# Substitutions in a nanobody designed against MqsR

The target was the mRNA interferase MqsR from Gammaproteobacteria.

Target sequence: MAEYRLEDVRKAAQQLNIEYRGRKVQRDAANLGYEICDVADCLCQLTERDFKKTHYRAIGPPDDEYICRYTKVVFDKERVDELYVKFSLIDNYLVVELASFHLPQF

Starting nanobody, numbered sequentially rather than by an antibody scheme: EVQLVESGGGLVQPGGSLRLSCAASGFTSSDDKNSWVRQAPGKGLEWIGRINEFGEDVYNPSLKSLVTISRDNSKNTLYLQMNSLRAEDTATYYCARRPGKTPFKSYWGQGTTVTVSS

A model of the two together, with the target as the first chain:
Amino acid sequence: MAEYRLEDVRKAAQQLNIEYRGRKVQRDAANLGYEICDVADCLCQLTERDFKKTHYRAIGPPDDEYICRYTKVVFDKERVDELYVKFSLIDNYLVVELASFHLPQF
Amino acid sequence: EVQLVESGGGLVQPGGSLRLSCAASGFTSSDDKNSWVRQAPGKGLEWIGRINEFGEDVYNPSLKSLVTISRDNSKNTLYLQMNSLRAEDTATYYCARRPGKTPFKSYWGQGTTVTVSS
């Protein structure tokens, strides 16, 4: 049901070939304390059970939406974040273009 | 029209170094993404890294200790410095430029071949 295979997502993320689709996405990740390597690790840990839906855009490839739980270490303590993650694979699936990376709404 | 030409490839001994160049011509923009990608014989594409207009770079962690990307904006040229080359680094090396305004597909050069062999 997802547009992109997680195998392809992990391949791009492991190479750190991740781009933010704008300043809001970058700021949201930074405000949660996620560096690019943390974002990559999160993407690599996604499972099919985390998948929610595919969003089709008027311009550009579709985005896949995931809601996942990710354990972040902050000052030697574990913090479990529930994350709303949305992305596409672009450029022959070499690049993860991150559309959303924040806490779920509602 | 954008045209990208890679150069500097060739035969090199293990442990050696090479600097590859990618000259861009045609219409280009400062906000384009500039990347190096390689493909070993019989393998898929492997992203090496990118550099932005401010000189900030990001590398594939598996290659980070072996490569350095730089650019000379006055010459519209991208460089890939490779050190401590191994047989597994034998590949065709491509530069890729992805326009900031149409960000879904890159323009690619024809590639330059690096062969690491005794």
């Amino acid at each position: 049901m997802a547009e992109y295979r997680l195998e392809d997502v992990r391949k791009a993320a492991q190479q750190l070939n991740i781009e933010y689709r704008g300043r809001k996405v970058q700021r949201d990740a930074a405000n949660l304390g996620y560096e690019i390597c943390d974002v990559a690790d999160c993407l690599c840990q996604l499972t099919e059970r985390d998948f929610k839906k595919t969003h089709y855009r008027a311009i550009g490839p579709p985005d896949d939406e995931y809601i996942c739980r990710y354990t972040k270490v902050v000052f030697d303590k574990e913090r479990v974040d529930e994350l709303y993650v949305k992305f596409s694979l672009i450029d022959n699936y070499l690049v993860v273009e991150l559309a959303s990376f924040h806490l779920p709404q509602f | 029209e954008v045209q990208l030409v890679e150069s500097g490839g060739g035969l090199v001994q293990p442990g050696g170094s090479l600097r590859l160049s990618c000259a861009a011509s045609g219409f280009t923009s400062s906000d384009d993404k500039n990347s190096w990608v390689r493909q070993a014989p019989g393998k898929g594409l492997e992203w090496i890294g990118r550099i932005n207009e401010f000189g900030e770079d990001v590398y594939n962690p598996s290659l980070k200790s072996l490569v350095t990307i730089s650019r000379d904006n006055s010459k519209n040229t991208l460089y890939l410095q490779m050190n401590s080359l191994r047989a597994e680094d034998t590949a065709t090396y491509y530069c890729a430029r992805r326009p900031g305004k149409t960000p879904f597909k890159s323009y690619w050069g024809q590639g330059t071949t690096v062969t690491v062999s005794s």

All structures and outcomes were computed, so prediction rather than an assay decided how each design ranked.

## Design 1: p.Arg50Gln + p.Arg98Leu + p.Ser106Gly

In the starting binder, Arg50 of CDR2 hydrogen-bonded to target Asn17 and the backbone of target Ile18. In CDR3, Arg98 formed salt bridges with target Glu19 and Asp91, and Ser106 hydrogen-bonded to that aspartate. With glutamine, leucine and glycine introduced, predicted affinity fell sharply. No reliable binding mode emerged. Removing positive charge beside an acidic surface was a plausible cause, although the substitutions were not separated.

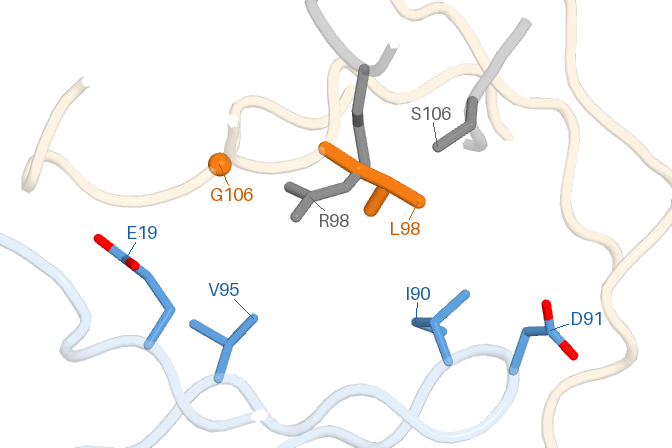
Binder p.Arg98Leu + p.Ser106Gly near target Glu19 and Asp91, with old side chains gray, new ones orange and target residues blue. Each close-up shows one of several predicted models, with close polar atoms joined by dashes; only those that persist from model to model count as bonds in the text.

## Design 2: p.Val58Met + p.Arg98Tyr + p.Pro103Leu

Binder Val58 and Pro103 only grazed target Leu16 and Ile90, respectively, whereas Arg98 bridged target Glu19 and Asp91. The design was predicted to be far looser than the incumbent, still the starting sequence. It could not be placed confidently, perhaps because neutral tyrosine could not replace the salt bridges.

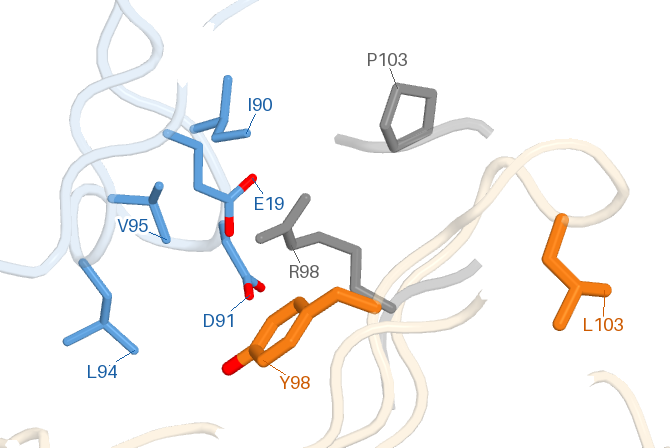
Binder p.Arg98Tyr + p.Pro103Leu, laid onto the incumbent's pose, near target Glu19, Ile90 and Asp91.

## Design 3: p.Arg50Pro + p.Phe104Gln

Binder Arg50 bonded to target Asn17 and Ile18. Phe104 in CDR3 rested against target Gly60 and Pro61 and shared a main-chain hydrogen bond with target Asp91. The variant was expected to lose much of its affinity. Its position was uncertain. Proline may have removed hydrogen bonds and distorted the backbone, while glutamine offered no aromatic face.

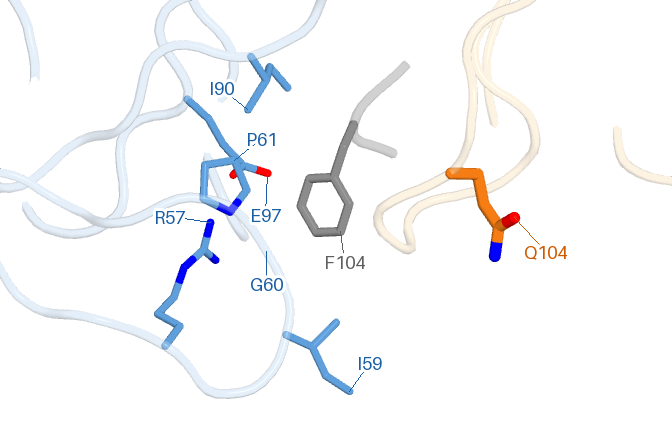
Binder p.Phe104Gln, laid onto the incumbent's pose, near target Gly60, Pro61 and Ile90.

## Design 4: p.Arg50Lys + p.Phe104Met + p.Lys105Arg

The hydrogen-bonding Arg50 and loop-contacting Phe104 changed again, along with binder Lys105, which brushed target Asp91. Here the substitutions greatly lowered computed binding. No dependable complex resulted. Conserving charge and hydrophobicity was apparently insufficient, suggesting that side-chain shape mattered at one or more of these positions.

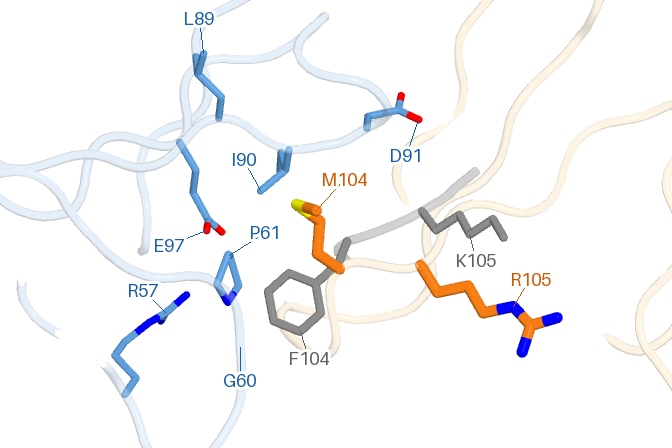
Binder p.Phe104Met + p.Lys105Arg near target Gly60, Pro61, Ile90 and Asp91.

## Design 5: p.Phe104Trp

Binder Phe104, lying against target Gly60 and Pro61, was changed alone. With tryptophan introduced, predicted affinity rose greatly, and this design became the incumbent.

Trp104 kept that packing and also reached target Ile59 and Ile90. Binder Arg50 gained packing and a salt bridge with target Glu19, and framework Val37 met target Leu94. The backbone hydrogen bonds from binder positions 104 and 106 to target Asp91 disappeared. The larger indole probably repaid that loss by covering more nonpolar surface.

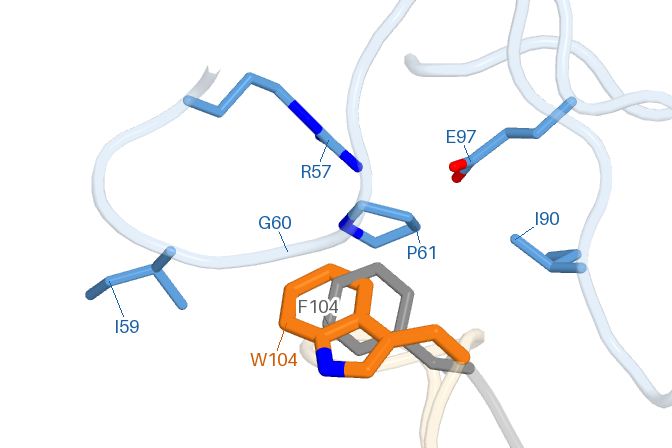
Binder p.Phe104Trp near target Ile59, Gly60, Pro61 and Ile90.

## Design 6: p.Ser106Asn

Binder Ser106 still hydrogen-bonded to target Asp91. Its replacement by asparagine was flagged in the prediction as much looser than the incumbent. Asn106 kept a hydrogen bond and added packing against the aspartate, so the contacts did not explain the decline. The site may have suited a small hydroxyl better than a bulkier amide.

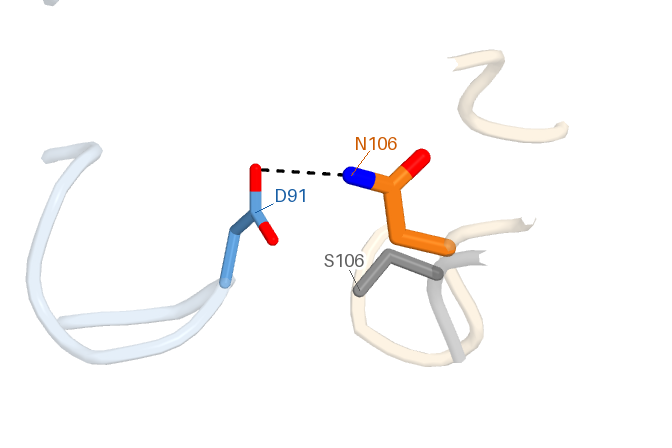
Binder p.Ser106Asn beside target Asp91.

## Design 7: p.Ser29Ile + p.Val58Asn

Neither Ser29 in CDR1 nor Val58 in CDR2 touched the target consistently in the incumbent. The variant was predicted to gain affinity, and both substitutions were carried forward. The new residues also lacked stable contacts, while binder Arg50 lost its bond to target Ile18 and binder Pro103 its packing against target Ile90. The contacts left the gain unexplained.

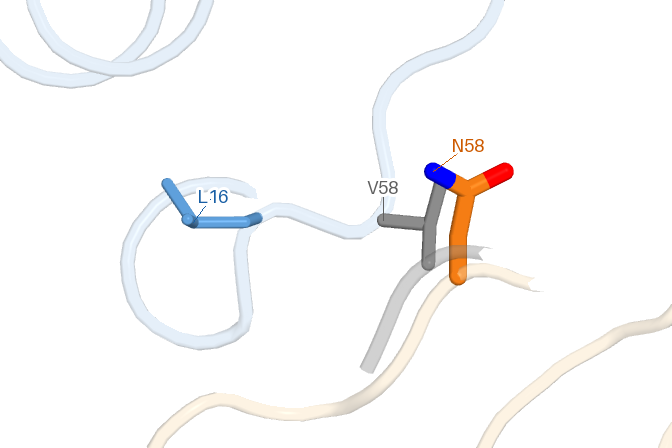
Binder p.Val58Asn near target Leu16.

## Design 8: p.Asn34Met + p.Lys101Glu

Asn34 in CDR1 and Lys101 in CDR3 had no lasting target contacts. Here the pair kept modelled binding about steady, and the incumbent was retained. Neither replacement engaged the target. Binder Leu45 lost its packing against target Asn92, and binder Arg98 its salt bridge to target Asp91, without evident net cost.

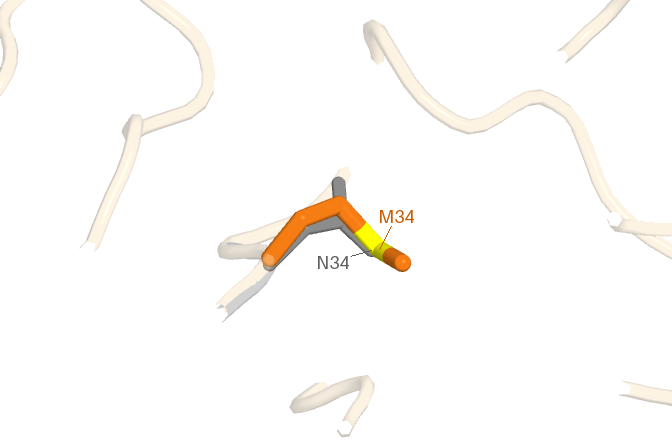
Binder p.Asn34Met, with no target residue close enough to draw.

## Design 9: p.Arg50Ala + p.Arg98Lys + p.Ser106Lys

Binder Arg50 now engaged target Asn17 and Glu19, while Arg98 bridged target Glu19 and Asp91 and binder Ser106 bonded to the latter. With these substitutions introduced, predicted affinity dropped steeply. No trustworthy placement was found. Because net charge was unchanged, the position and geometry of the polar groups probably mattered more than total charge.

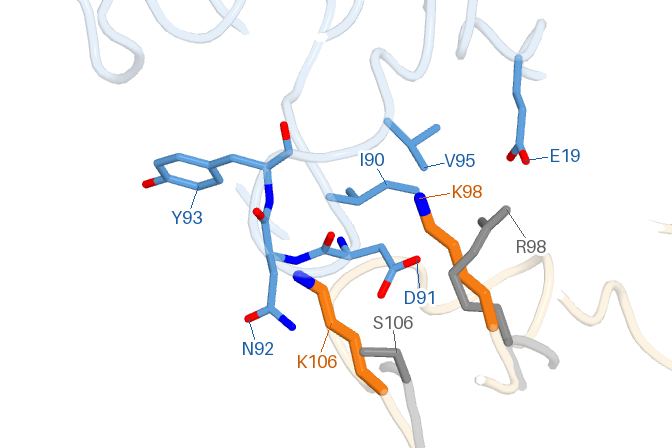
Binder p.Arg98Lys + p.Ser106Lys, laid onto the incumbent's pose, near target Glu19 and Asp91.

## Design 10: p.Arg50Asn

Binder Arg50, which hydrogen-bonded to target Asn17 and paired with target Glu19, was replaced alone. The design was predicted to be far looser than the incumbent. Its binding mode was unresolved. Short, neutral asparagine presumably could not span both partners, and this isolated change pointed directly to the importance of Arg50.

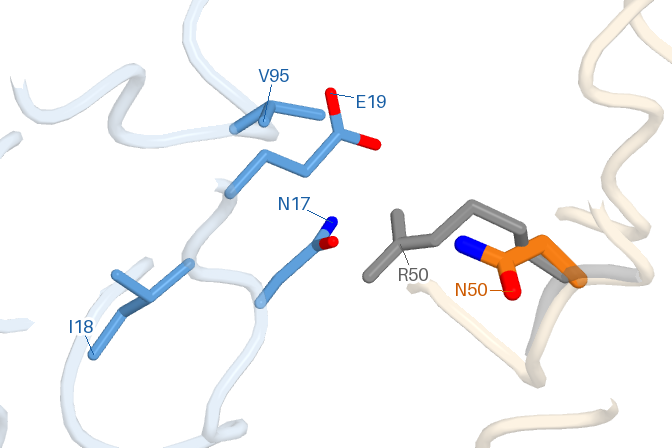
Binder p.Arg50Asn, laid onto the incumbent's pose, near target Asn17, Ile18 and Glu19.

## Design 11: p.Lys33Arg + p.Asp57Leu + p.Lys101Glu

Lys33 in CDR1 lay against target Glu19, whereas binder Asp57 and Lys101 had no persistent target partners. The variant was expected to gain affinity and became the incumbent, carrying all three substitutions forward. Arg33 kept the packing and added a salt bridge to target Glu19, while binder Leu57 and Glu101 made no steady contact. The bridge was a plausible contributor, but its effect was not isolated.

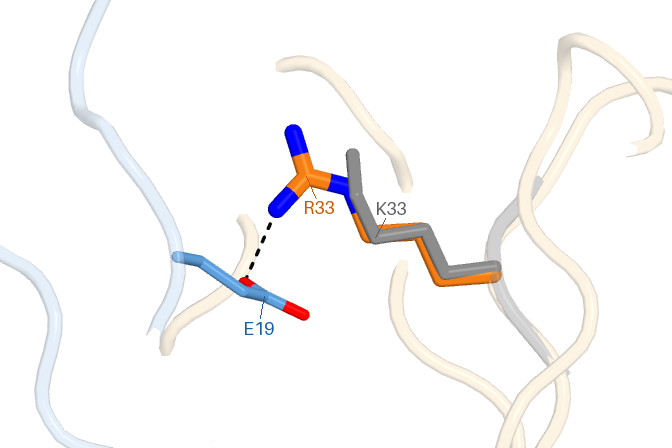
Binder p.Lys33Arg beside target Glu19.

## Design 12: p.Arg33Lys + p.Arg98Tyr

Both binder arginines paired with target Glu19, and Arg98 also held target Asp91. Here their replacement lowered predicted binding severely. The complex could not be modelled with confidence. As in design 2, tyrosine at position 98 removed a charge between two carboxylates, a likely cause, though the return to Lys33 may have contributed.

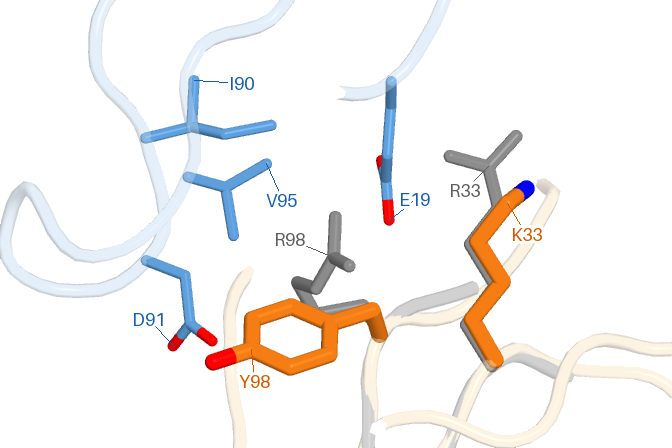
Binder p.Arg33Lys + p.Arg98Tyr, laid onto the incumbent's pose, near target Glu19 and Asp91.

## Design 13: p.Arg98Phe + p.Trp104Ser

Binder Arg98 linked the target's acidic pair, and Trp104 covered target Ile59, Gly60, Pro61 and Ile90. With phenylalanine and serine introduced, computed affinity fell heavily. No convincing arrangement remained, probably because charge pairing and a broad nonpolar contact were removed together.

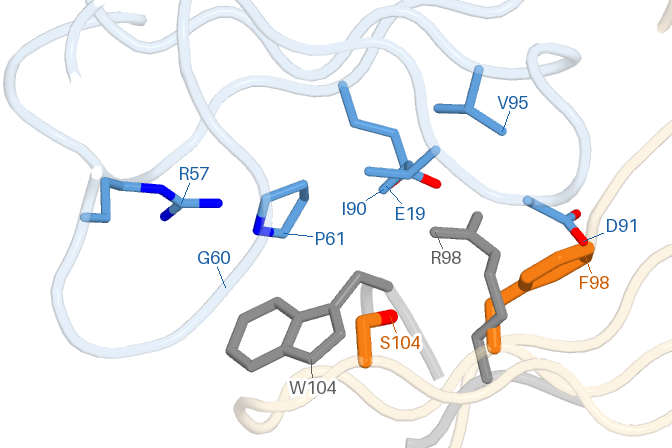
Binder p.Arg98Phe + p.Trp104Ser, laid onto the incumbent's pose, near target Glu19, Pro61, Ile90 and Asp91.

## Design 14: p.Arg98Gly + p.Ser106Ala

Binder Arg98 and Ser106 converged on target Asp91, with the arginine also reaching target Glu19. The prediction flagged this design as far looser than the incumbent. Its placement was unreliable. Neither glycine nor alanine has a polar side chain, so the target aspartate was probably deprived of its main partners.

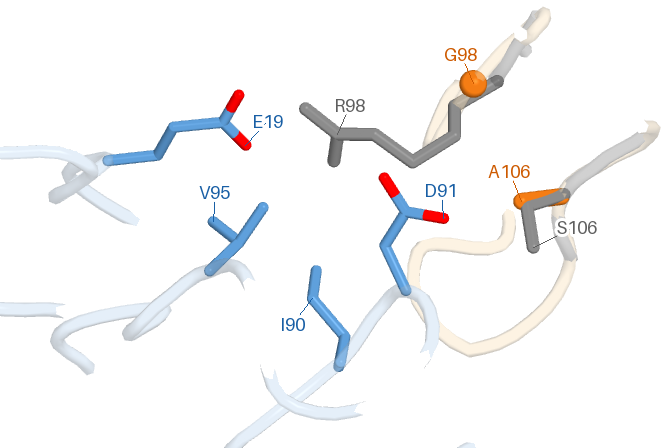
Binder p.Arg98Gly + p.Ser106Ala, laid onto the incumbent's pose, near target Glu19 and Asp91.

## Design 15: p.Arg33Lys + p.Arg50Asn + p.Tyr59Ser

Binder Arg33 and Arg50 shared target Glu19, Arg50 also bonded to target Asn17, and binder Tyr59 skimmed target Gln15. The variant was predicted to lose a great deal of affinity.

Lys33 maintained a salt bridge to target Glu19, so that contact did not require arginine. Asn50, however, scarcely reached target Asn17 and Glu19, and binder Arg98 lost its bridge to target Asp91. Given design 10, the change at position 50 was probably sufficient to cause the decline.

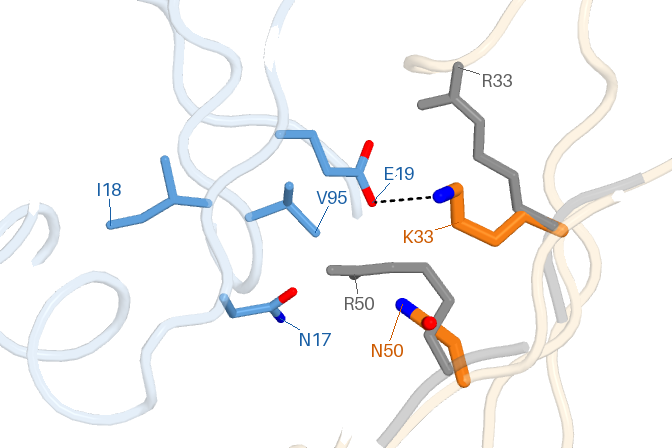
Binder p.Arg33Lys + p.Arg50Asn near target Asn17 and Glu19.

## Design 16: p.Asn52Asp + p.Phe54Asp + p.Trp104Tyr

Asn52 and Phe54 in CDR2 lacked regular contacts, while Trp104 spanned target Ile59, Gly60, Pro61 and Ile90. Here the substitutions strongly reduced modelled binding. The binder shifted, and Tyr104 kept that packing except at target Ile59. Neither aspartate engaged the target. The smaller ring, the added negative charge, or both may have been responsible.

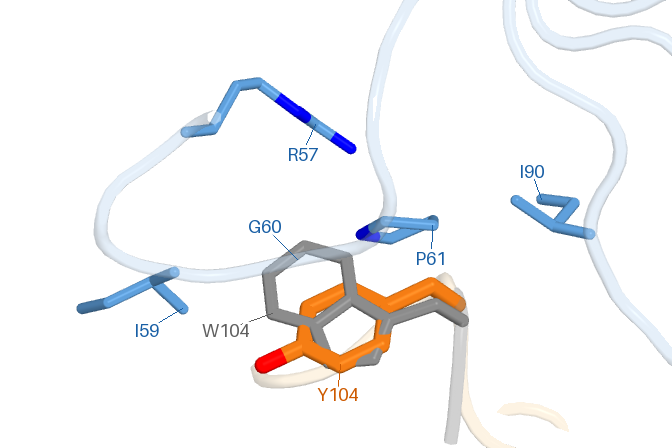
Binder p.Trp104Tyr near target Ile59, Gly60, Pro61 and Ile90.

## Design 17: p.Arg50Asp + p.Tyr59Thr + p.Pro103Ile

Binder Arg50 held target Asn17 and Glu19. Binder Tyr59 made only glancing contact with target Gln15, as did binder Pro103 with target Ile90 and Glu97. With these substitutions introduced, predicted affinity fell sharply. No well-defined complex was obtained. Aspartate at position 50 would probably have repelled target Glu19, although the other changes could also have mattered.

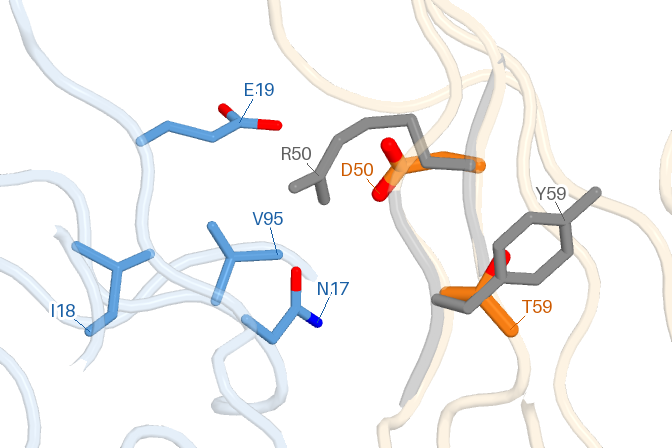
Binder p.Arg50Asp + p.Tyr59Thr, laid onto the incumbent's pose, near target Asn17 and Glu19.

## The final design and what the predictions favored

Design 11 ranked best overall, with a confidently modelled interface and far stronger predicted binding than the start. It carried p.Ser29Ile + p.Lys33Arg + p.Asp57Leu + p.Val58Asn + p.Lys101Glu + p.Phe104Trp.

Final sequence: EVQLVESGGGLVQPGGSLRLSCAASGFTISDDRNSWVRQAPGKGLEWIGRINEFGELNYNPSLKSLVTISRDNSKNTLYLQMNSLRAEDTATYYCARRPGETPWKSYWGQGTTVTVSS

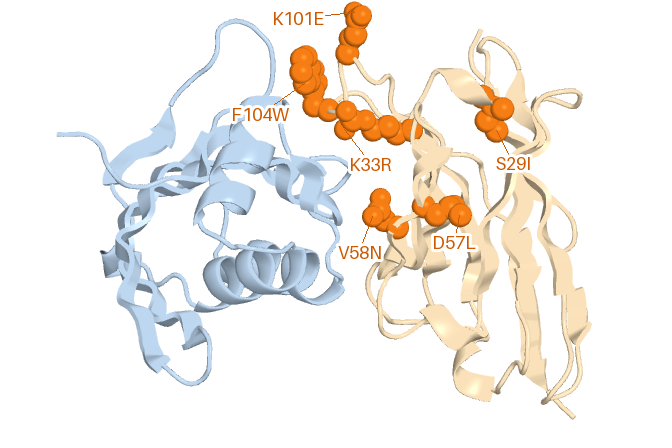
The final complex, with the target pale blue, the binder pale orange and side chains differing from the start as orange spheres.

The predictions favored long, positively charged side chains facing target Glu19 and Asp91. Binder Arg33, Arg50 and Arg98 surrounded the glutamate, with Arg50 extending to target Asn17 and Arg98 to the aspartate. Every design replacing Arg50 or Arg98 ranked far lower, even with lysine, although only position 50 was changed alone.

They also favored a large aromatic residue at binder position 104, where tryptophan outperformed phenylalanine and covered target Ile59, Gly60, Pro61 and Ile90. At binder position 106, a small serine was preferred beside target Asp91.

The framework supplied the remaining contacts, though these positions were never varied. Binder Val37, Leu45 and Trp108 presented a hydrophobic surface to target Leu94, with Trp108 also hydrogen-bonding to target Asp91. Binder Trp47, Asn60 and Pro61 gathered around target Gln15.

Overall, the predictions favored keeping the arginine cluster, Trp104 and Ser106. They argued against shortening, neutralizing or reversing the charge of the side chains at binder positions 50 and 98, shrinking the one at 104, or enlarging the one at 106.